# Nanobody mutations at the interface with a bacterial DUF3783 domain-containing protein

The starting design was a 122-residue nanobody (VHH) modelled against a bacterial DUF3783 domain-containing protein.

Target sequence: MEETSQNRKVVLLHNFEKSEILKLMKAVKETFPGEEIIFASTTPTSLEWKVKDLIDELNKEHEEFKKMKQNQQNQK

Starting nanobody: QVQLVESGGGSAQPGGSLRLSCAVSGSNVYIDTAGWFRQAPGKQRELVARIRTATGETNYADSVKGRFTISRDNGWNTVYLQSNSLKPEDSAVYYCNVAARDLETGFRSEYWGQGTQVTVSS

Predicted starting complex, target first:
Amino acid sequence: MEETSQNRKVVLLHNFEKSEILKLMKAVKETFPGEEIIFASTTPTSLEWKVKDLIDELNKEHEEFKKMKQNQQNQK
Amino acid sequence: QVQLVESGGGSAQPGGSLRLSCAVSGSNVYIDTAGWFRQAPGKQRELVARIRTATGETNYADSVKGRFTISRDNGWNTVYLQSNSLKPEDSAVYYCNVAARDLETGFRSEYWGQGTQVTVSS
Repeated sequence: MEETSQNRKVVLLHNFEKSEILKLMKAVKETFPGEEIIFASTTPTSLEWKVKDLIDELNKEHEEFKKMKQNQQNQK
Repeated sequence: QVQLVESGGGSAQPGGSLRLSCAVSGSNVYIDTAGWFRQAPGKQRELVARIRTATGETNYADSVKGRFTISRDNGWNTVYLQSNSLKPEDSAVYYCNVAARDLETGFRSEYWGQGTQVTVSS
């Protein structure tokens, strides 16, 4: 699907603790500086999704999150 | 961390109404979506209604369309499910759910309430 064949690195984390997640995110961001990377945990609900559908949803949410962050910067 | 506390469950007669509330508390998060799921004994948890924060777009299960309405207050402190024309088959534990991102890290997680029972007498 063209939507899932474009774009961002997605890091989906399963069974990591919060402190481990923070360390991993830091390491990944240092490895790929300046890149748009989506970080998400699996959930009991998302484990039942097709991976493609989950990736599509994560990308859709990410676009709205970016708009929110950009609007905060523009309101100075 | 996000905490969700449901309220407003209880007993109703067929054709009656209940308004479920989900108090959302947490700091430093952006809520992507909020919704309600339900689970009856022996059945899988199913989506009832969902609302997307940025657009206000809603989705409903076919079994509740025209009878249930999801809404929220302007500050996203509370998410509501107005449940009208209740039927015995609506009896279930109703769970509030949000998907949210940490504002500093962007890490996306989902959060669930502990559930509130809705019982519609037959």

All structures and binding outcomes here came from computation, not from experiment. Residues are numbered sequentially along each chain, without an antibody numbering scheme.

The nanobody's CDR3 lay along the target strand containing F39, A40 and S41 and reached a hydrophobic patch around target I21 and M25. CDR1 and CDR2 faced a helical stretch of the target, with charged E57, K60, E61 and E64 followed by nonpolar F65 and M68. Framework residue W112 rested on target T45. Each candidate was made from, and compared with, the best design so far, called the baseline.

## CDR3 against the strand and helices

L103Y+R108V was predicted to bind more weakly than the starting design. In CDR3, L103 had packed against target M68, while R108 had formed backbone hydrogen bonds with target F39 and S41, packed against A40 and L58, and made a salt bridge to E61. Valine lacks the reach and charge for that bridge, but the candidate had no reliable pose, and the two mutations could not be separated.

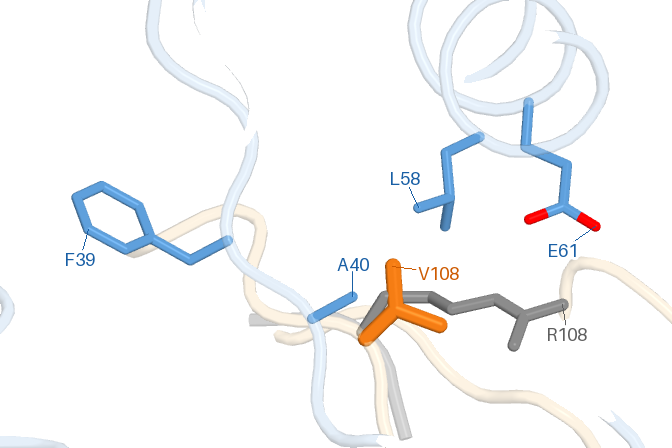
R108V is shown near target F39, A40, L58 and E61, with the old side chain in gray, the new one in orange and target residues in blue. In every panel, a dashed line is a polar contact in that particular model; only those that persist from model to model count as bonds in the text.

F107N+R108F came out far behind in the prediction. F107 had occupied a largely hydrophobic patch formed by target L13, I21, M25, F39, A40 and S41. A polar asparagine there, together with the loss of the charge at 108, probably undermined the loop, although the model could not place this candidate with confidence.

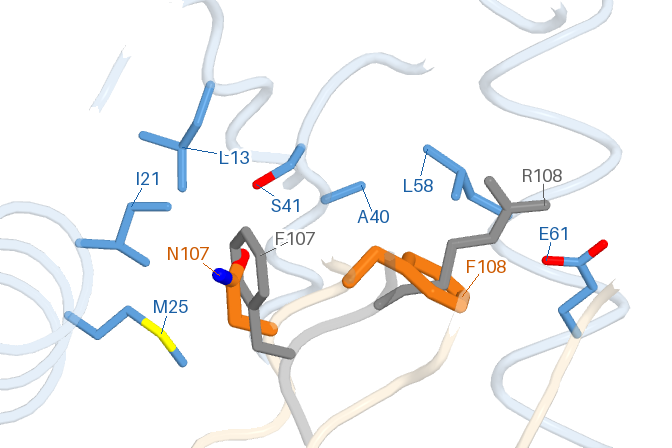
F107N and R108F are shown among target L13, I21, M25, A40, S41, L58 and E61.

The single mutation R101V was predicted to weaken binding. This CDR3 arginine had hydrogen-bonded to target H62 and the backbone of L58, and had packed against H62 and F65. No dependable pose emerged, but a short, branched valine would plausibly fail to reach across the same gap.

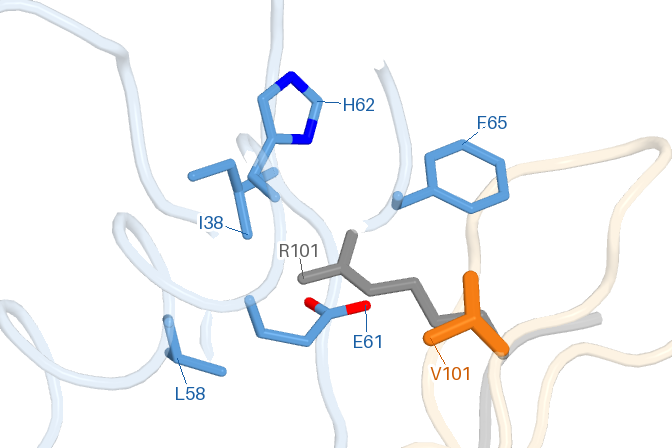
R101V is drawn with target I38, L58, E61, H62 and F65.

T55K+R108L ranked lower. T55 in CDR2 had only grazed target E64, and any attraction offered by lysine did not yield a net gain. Leucine at 108 retained a nonpolar stem but could not pair with target E61, a possible cause that the uncertain pose left unconfirmed.

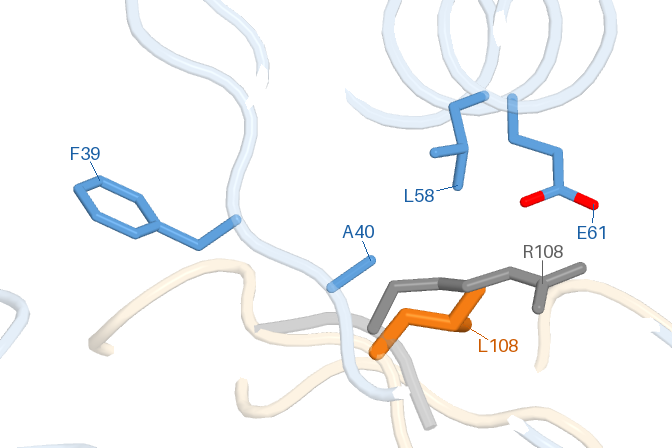
R108L appears beside target F39, A40, L58 and E61.

With E110Q, the nanobody was predicted to bind worse. E110, late in CDR3, had packed against and hydrogen-bonded to target T43. Glutamine is similar in size and can also form hydrogen bonds, so the loss of charge may have mattered, but the contacts gave no clear explanation and the new pose was unresolved.

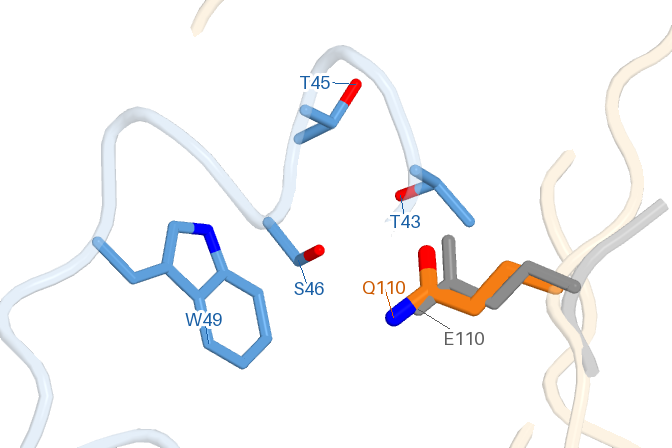
E110Q is shown with target T43, T45, S46 and W49.

L103M left predicted binding essentially unchanged. Methionine, another flexible hydrophobic residue, kept leucine's packing on target M68 and its backbone hydrogen bond to K69. Hydrogen bonds from nanobody R101 to target H62 and from nanobody T105 to target K29 disappeared without evident net cost. The starting design remained the baseline.

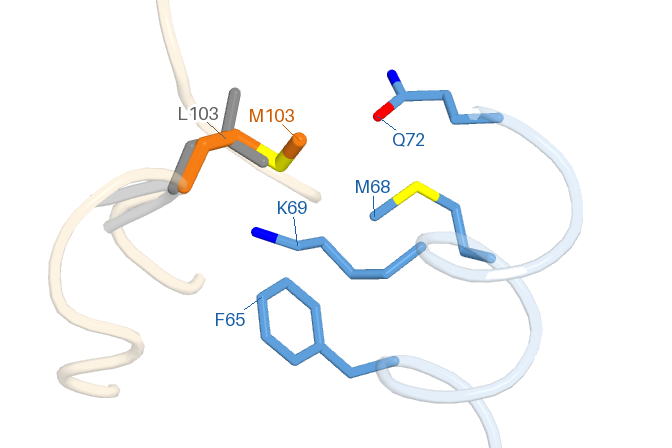
L103M is drawn next to target F65, M68, K69 and Q72.

## CDR1 and CDR2 along the helical face

R52W+S109K came out behind in the prediction. R52 in CDR2 had formed a salt bridge with target E57 and packed against K60 despite their like charges, whereas S109 in CDR3 had scarcely met target S41. A bulky, neutral tryptophan could not replace the salt bridge, but without a trustworthy pose the lysine's contribution remained unknown.

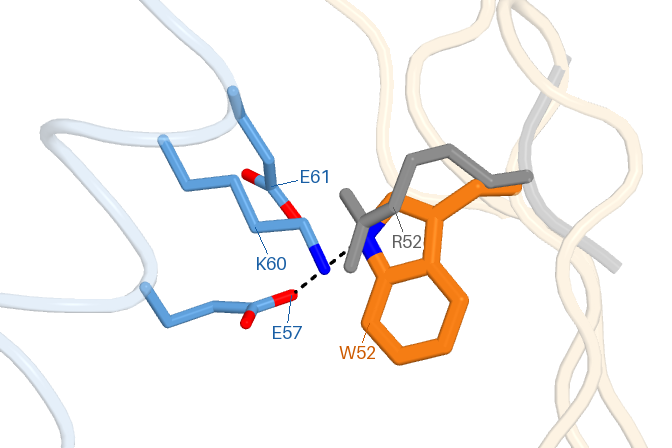
R52W is shown facing target E57, K60 and E61.

Y30F+A54V was predicted to bind more tightly and became the baseline. In CDR1, F30 kept tyrosine's packing on target F65 and M68 while shedding the hydroxyl. In CDR2, V54 retained alanine's contact with target E64 and also reached M68. Nanobody R52 gained a salt bridge to target E64, nanobody T55 packed against that same residue, and nanobody E57 paired with target K60. Meanwhile, R101 lost its contacts with target H62 and its hydrogen bond to L58. Better nonpolar packing and charge pairing appeared to outweigh those losses, though neither mutation could be credited alone.

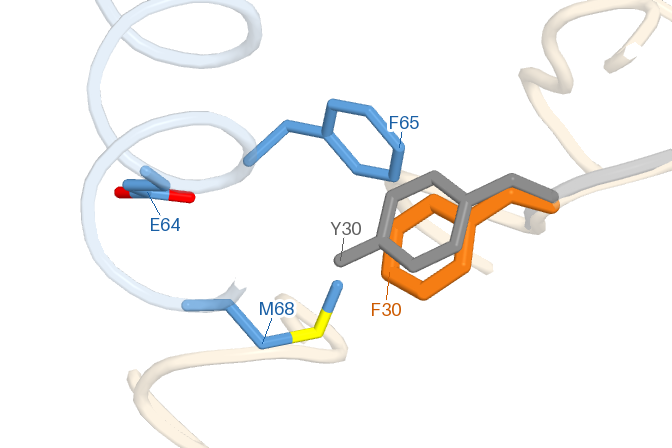
Y30F is drawn with target E64, F65 and M68.

F30I+F107L ranked lower than this new baseline. The pair replaced both the ring lying on target F65 and M68 and the ring in the patch around target I21 and M25 with smaller aliphatic side chains. The model settled on no convincing pose, and this candidate alone could not show which replacement was costly.

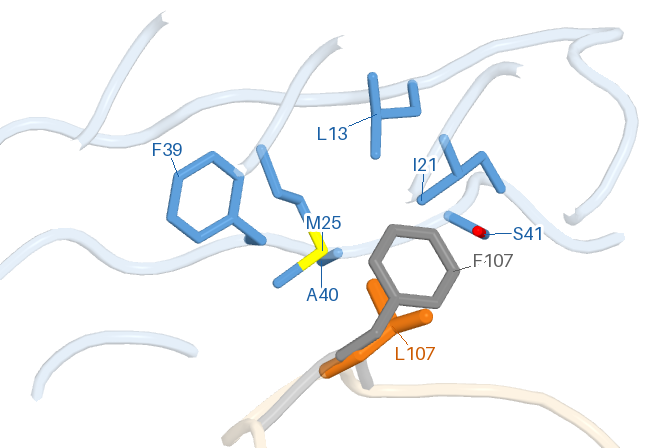
F107L is shown among target L13, I21, M25, F39, A40 and S41.

F30I by itself was predicted to bind far more weakly, making it the likely source of the preceding loss. Its pose was also uncertain. Because tyrosine and phenylalanine had both packed on target F65 and M68, the inference was that this surface suited a flat aromatic ring better than a branched side chain.

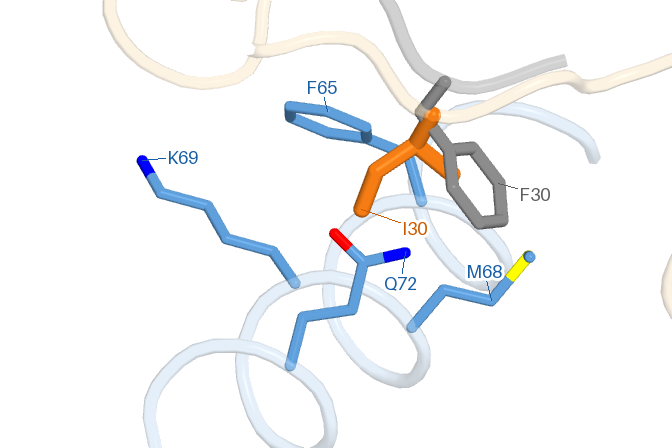
F30I appears near target F65, M68, K69 and Q72.

The CDR2 pair R52P+E57D fell far behind in the prediction. Nanobody R52 had bridged to target E57 and E64, and nanobody E57 to target K60. Proline removed a charge and restricted the backbone, while aspartate shortened the acid's reach. Either could have disrupted this network, but no firm pose was available to distinguish them.

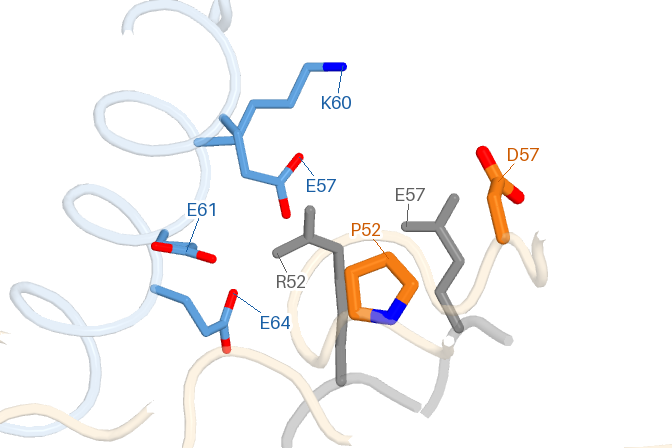
Nanobody mutations R52P and E57D are shown opposite target E57, K60, E61 and E64.

D32F was predicted to strengthen binding and was carried forward. The CDR1 aspartate had sat against target E61, placing like charges together. Phenylalanine kept the packing on E61 and added contact with target F65, so the gain probably reflected both relief of repulsion and a larger nonpolar contact. Elsewhere, R101 recovered its hydrogen bond to target H62 and T105 packed on target L22, while T55 lost its packing on target E64 and E110 its hydrogen bond to target T43.

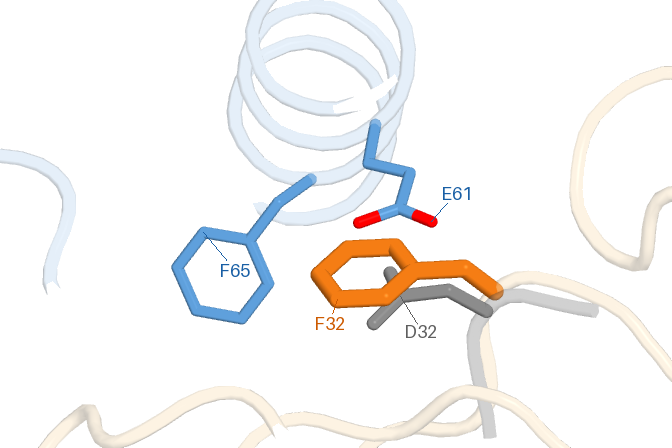
D32F is drawn beside target E61 and F65.

## The CDR3 anchor and neighboring loops

F32Y+R108K was predicted to bind far worse, although both mutations were conservative. Tyrosine added a hydroxyl to the ring packed on target E61 and F65. Lysine kept the charge at 108 but lacked arginine's flat, multiply hydrogen-bonding tip for pairing with E61. The ill-defined pose suggested a sensitive region without identifying the responsible mutation.

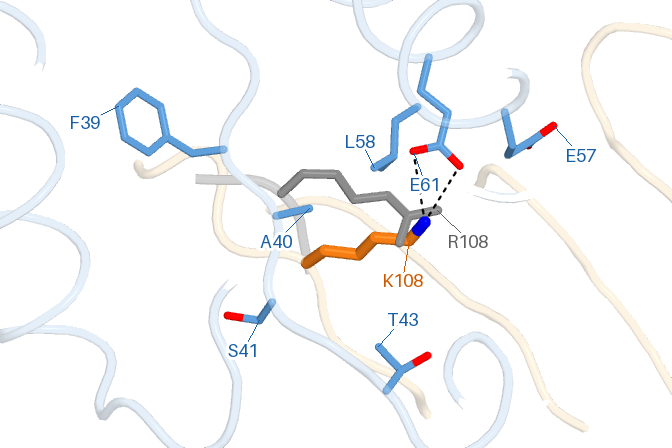
R108K is shown with target F39, A40, S41, T43, E57, L58 and E61.

T105K+S109G, both in CDR3, ranked lower. K105 retained the backbone hydrogen bond to target K29 but lost threonine's packing on L22, and G109 remained as marginal to target S41 as serine had been. E110 regained its hydrogen bond to target T43. The lost packing, a positive charge near target K29 or added flexibility from glycine could each have contributed.

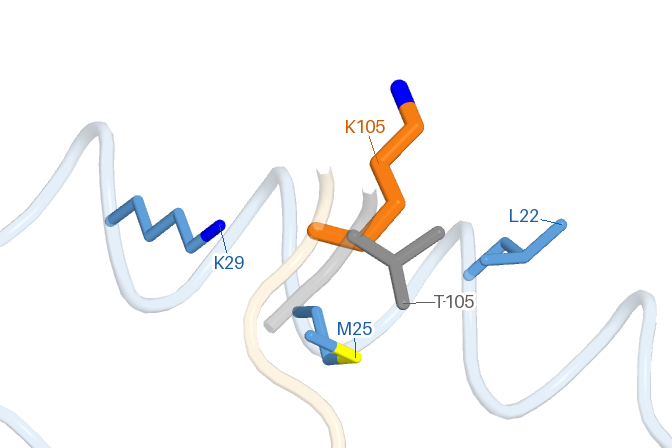
T105K is drawn near target L22, M25 and K29.

N28S+F107L came out ahead in the prediction and became the baseline. Position 28 in CDR1 made no persistent target contact before or after. L107 kept the packing on target I21, M25, F39 and A40 but no longer reached L13 or S41. Nanobody S109 gained a hydrogen bond to target S41, and T105 lost its backbone hydrogen bond to target K29. The smaller leucine may have let the loop settle against the strand. The patch evidently tolerated a nonaromatic hydrophobe, although a contribution from N28S could not be excluded.

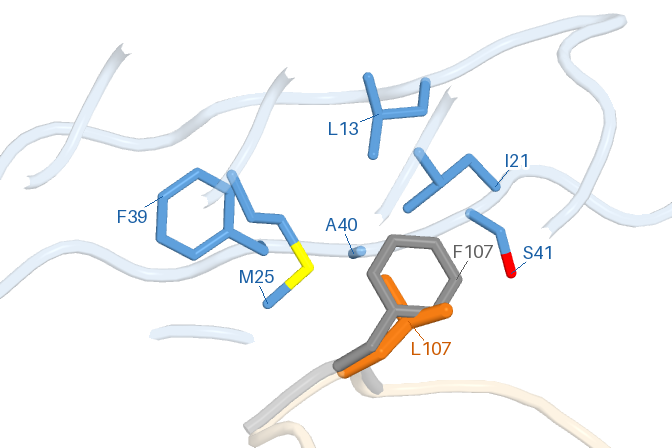
F107L is shown against target L13, I21, M25, F39, A40 and S41.

R52W+R108T was predicted to weaken binding greatly. W52 only brushed target E57, giving up arginine's salt bridges to E57 and E64. T108 preserved the backbone hydrogen bonds to target F39 and S41 and the packing on A40, but lost the L58 contact and the E61 salt bridge. The links from nanobody E57, S109 and W112 to target K60, S41 and T45, respectively, also disappeared, while E110 gained contacts with target T43 and T45. Strand pairing thus appeared insufficient once both arginines were gone.

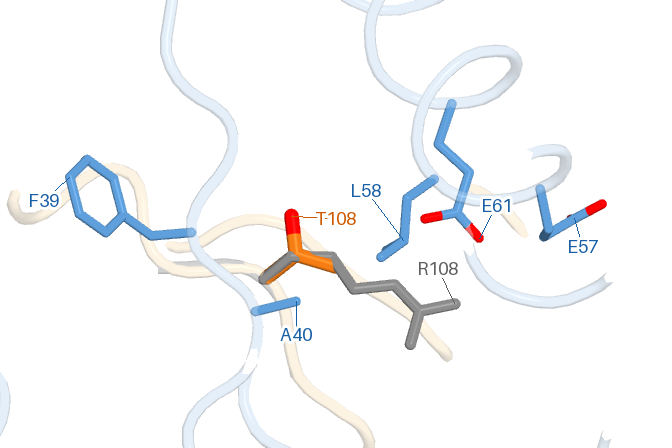
R108T appears with target F39, A40, E57, L58 and E61.

## The final complex

The best design carried N28S+Y30F+D32F+A54V+F107L. It was predicted to bind far more tightly than the starting design, and its modelled interface was moderately confident.

Final nanobody: QVQLVESGGGSAQPGGSLRLSCAVSGSSVFIFTAGWFRQAPGKQRELVARIRTVTGETNYADSVKGRFTISRDNGWNTVYLQSNSLKPEDSAVYYCNVAARDLETGLRSEYWGQGTQVTVSS

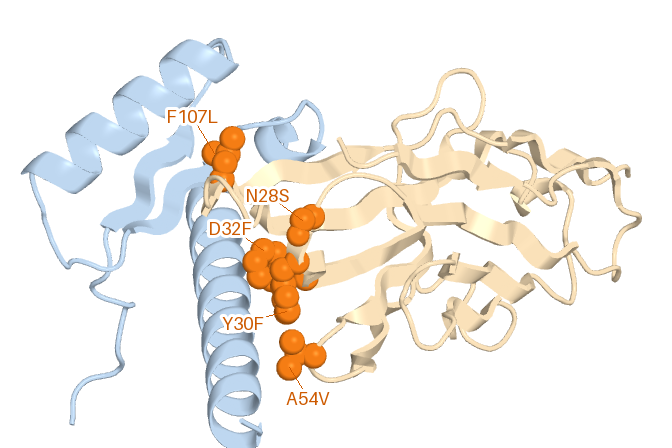
The whole final complex is shown with the target in pale blue, the nanobody in pale orange and the side chains that differ from the start as orange spheres.

## What the target wants from a binder

On the helical face, the predictions favored aromatic rings at nanobody positions 30 and 32, covering target F65, M68 and E61, with a small hydrophobe at 54. Nanobody R52 and E57 complemented the charges of target E57, E64 and K60. In CDR3, the favored arrangement was a hydrophobe at 107 against target I21, M25, F39 and A40, followed by R108 pairing with the strand through its backbone and with target E61 through its side chain. R101, L103, T105, S109 and E110 supplied supporting contacts, and methionine was tolerated at 103.

The predictions argued against an acid at 32, isoleucine at 30, valine at 101 and glutamine at 110. Every candidate that replaced R52 or R108 also ranked lower, as did the one with a polar residue at 107, though each carried a second mutation. Overall, the predictions favored keeping the arginines and the strand pairing while adding nonpolar contact around target F65 and M68.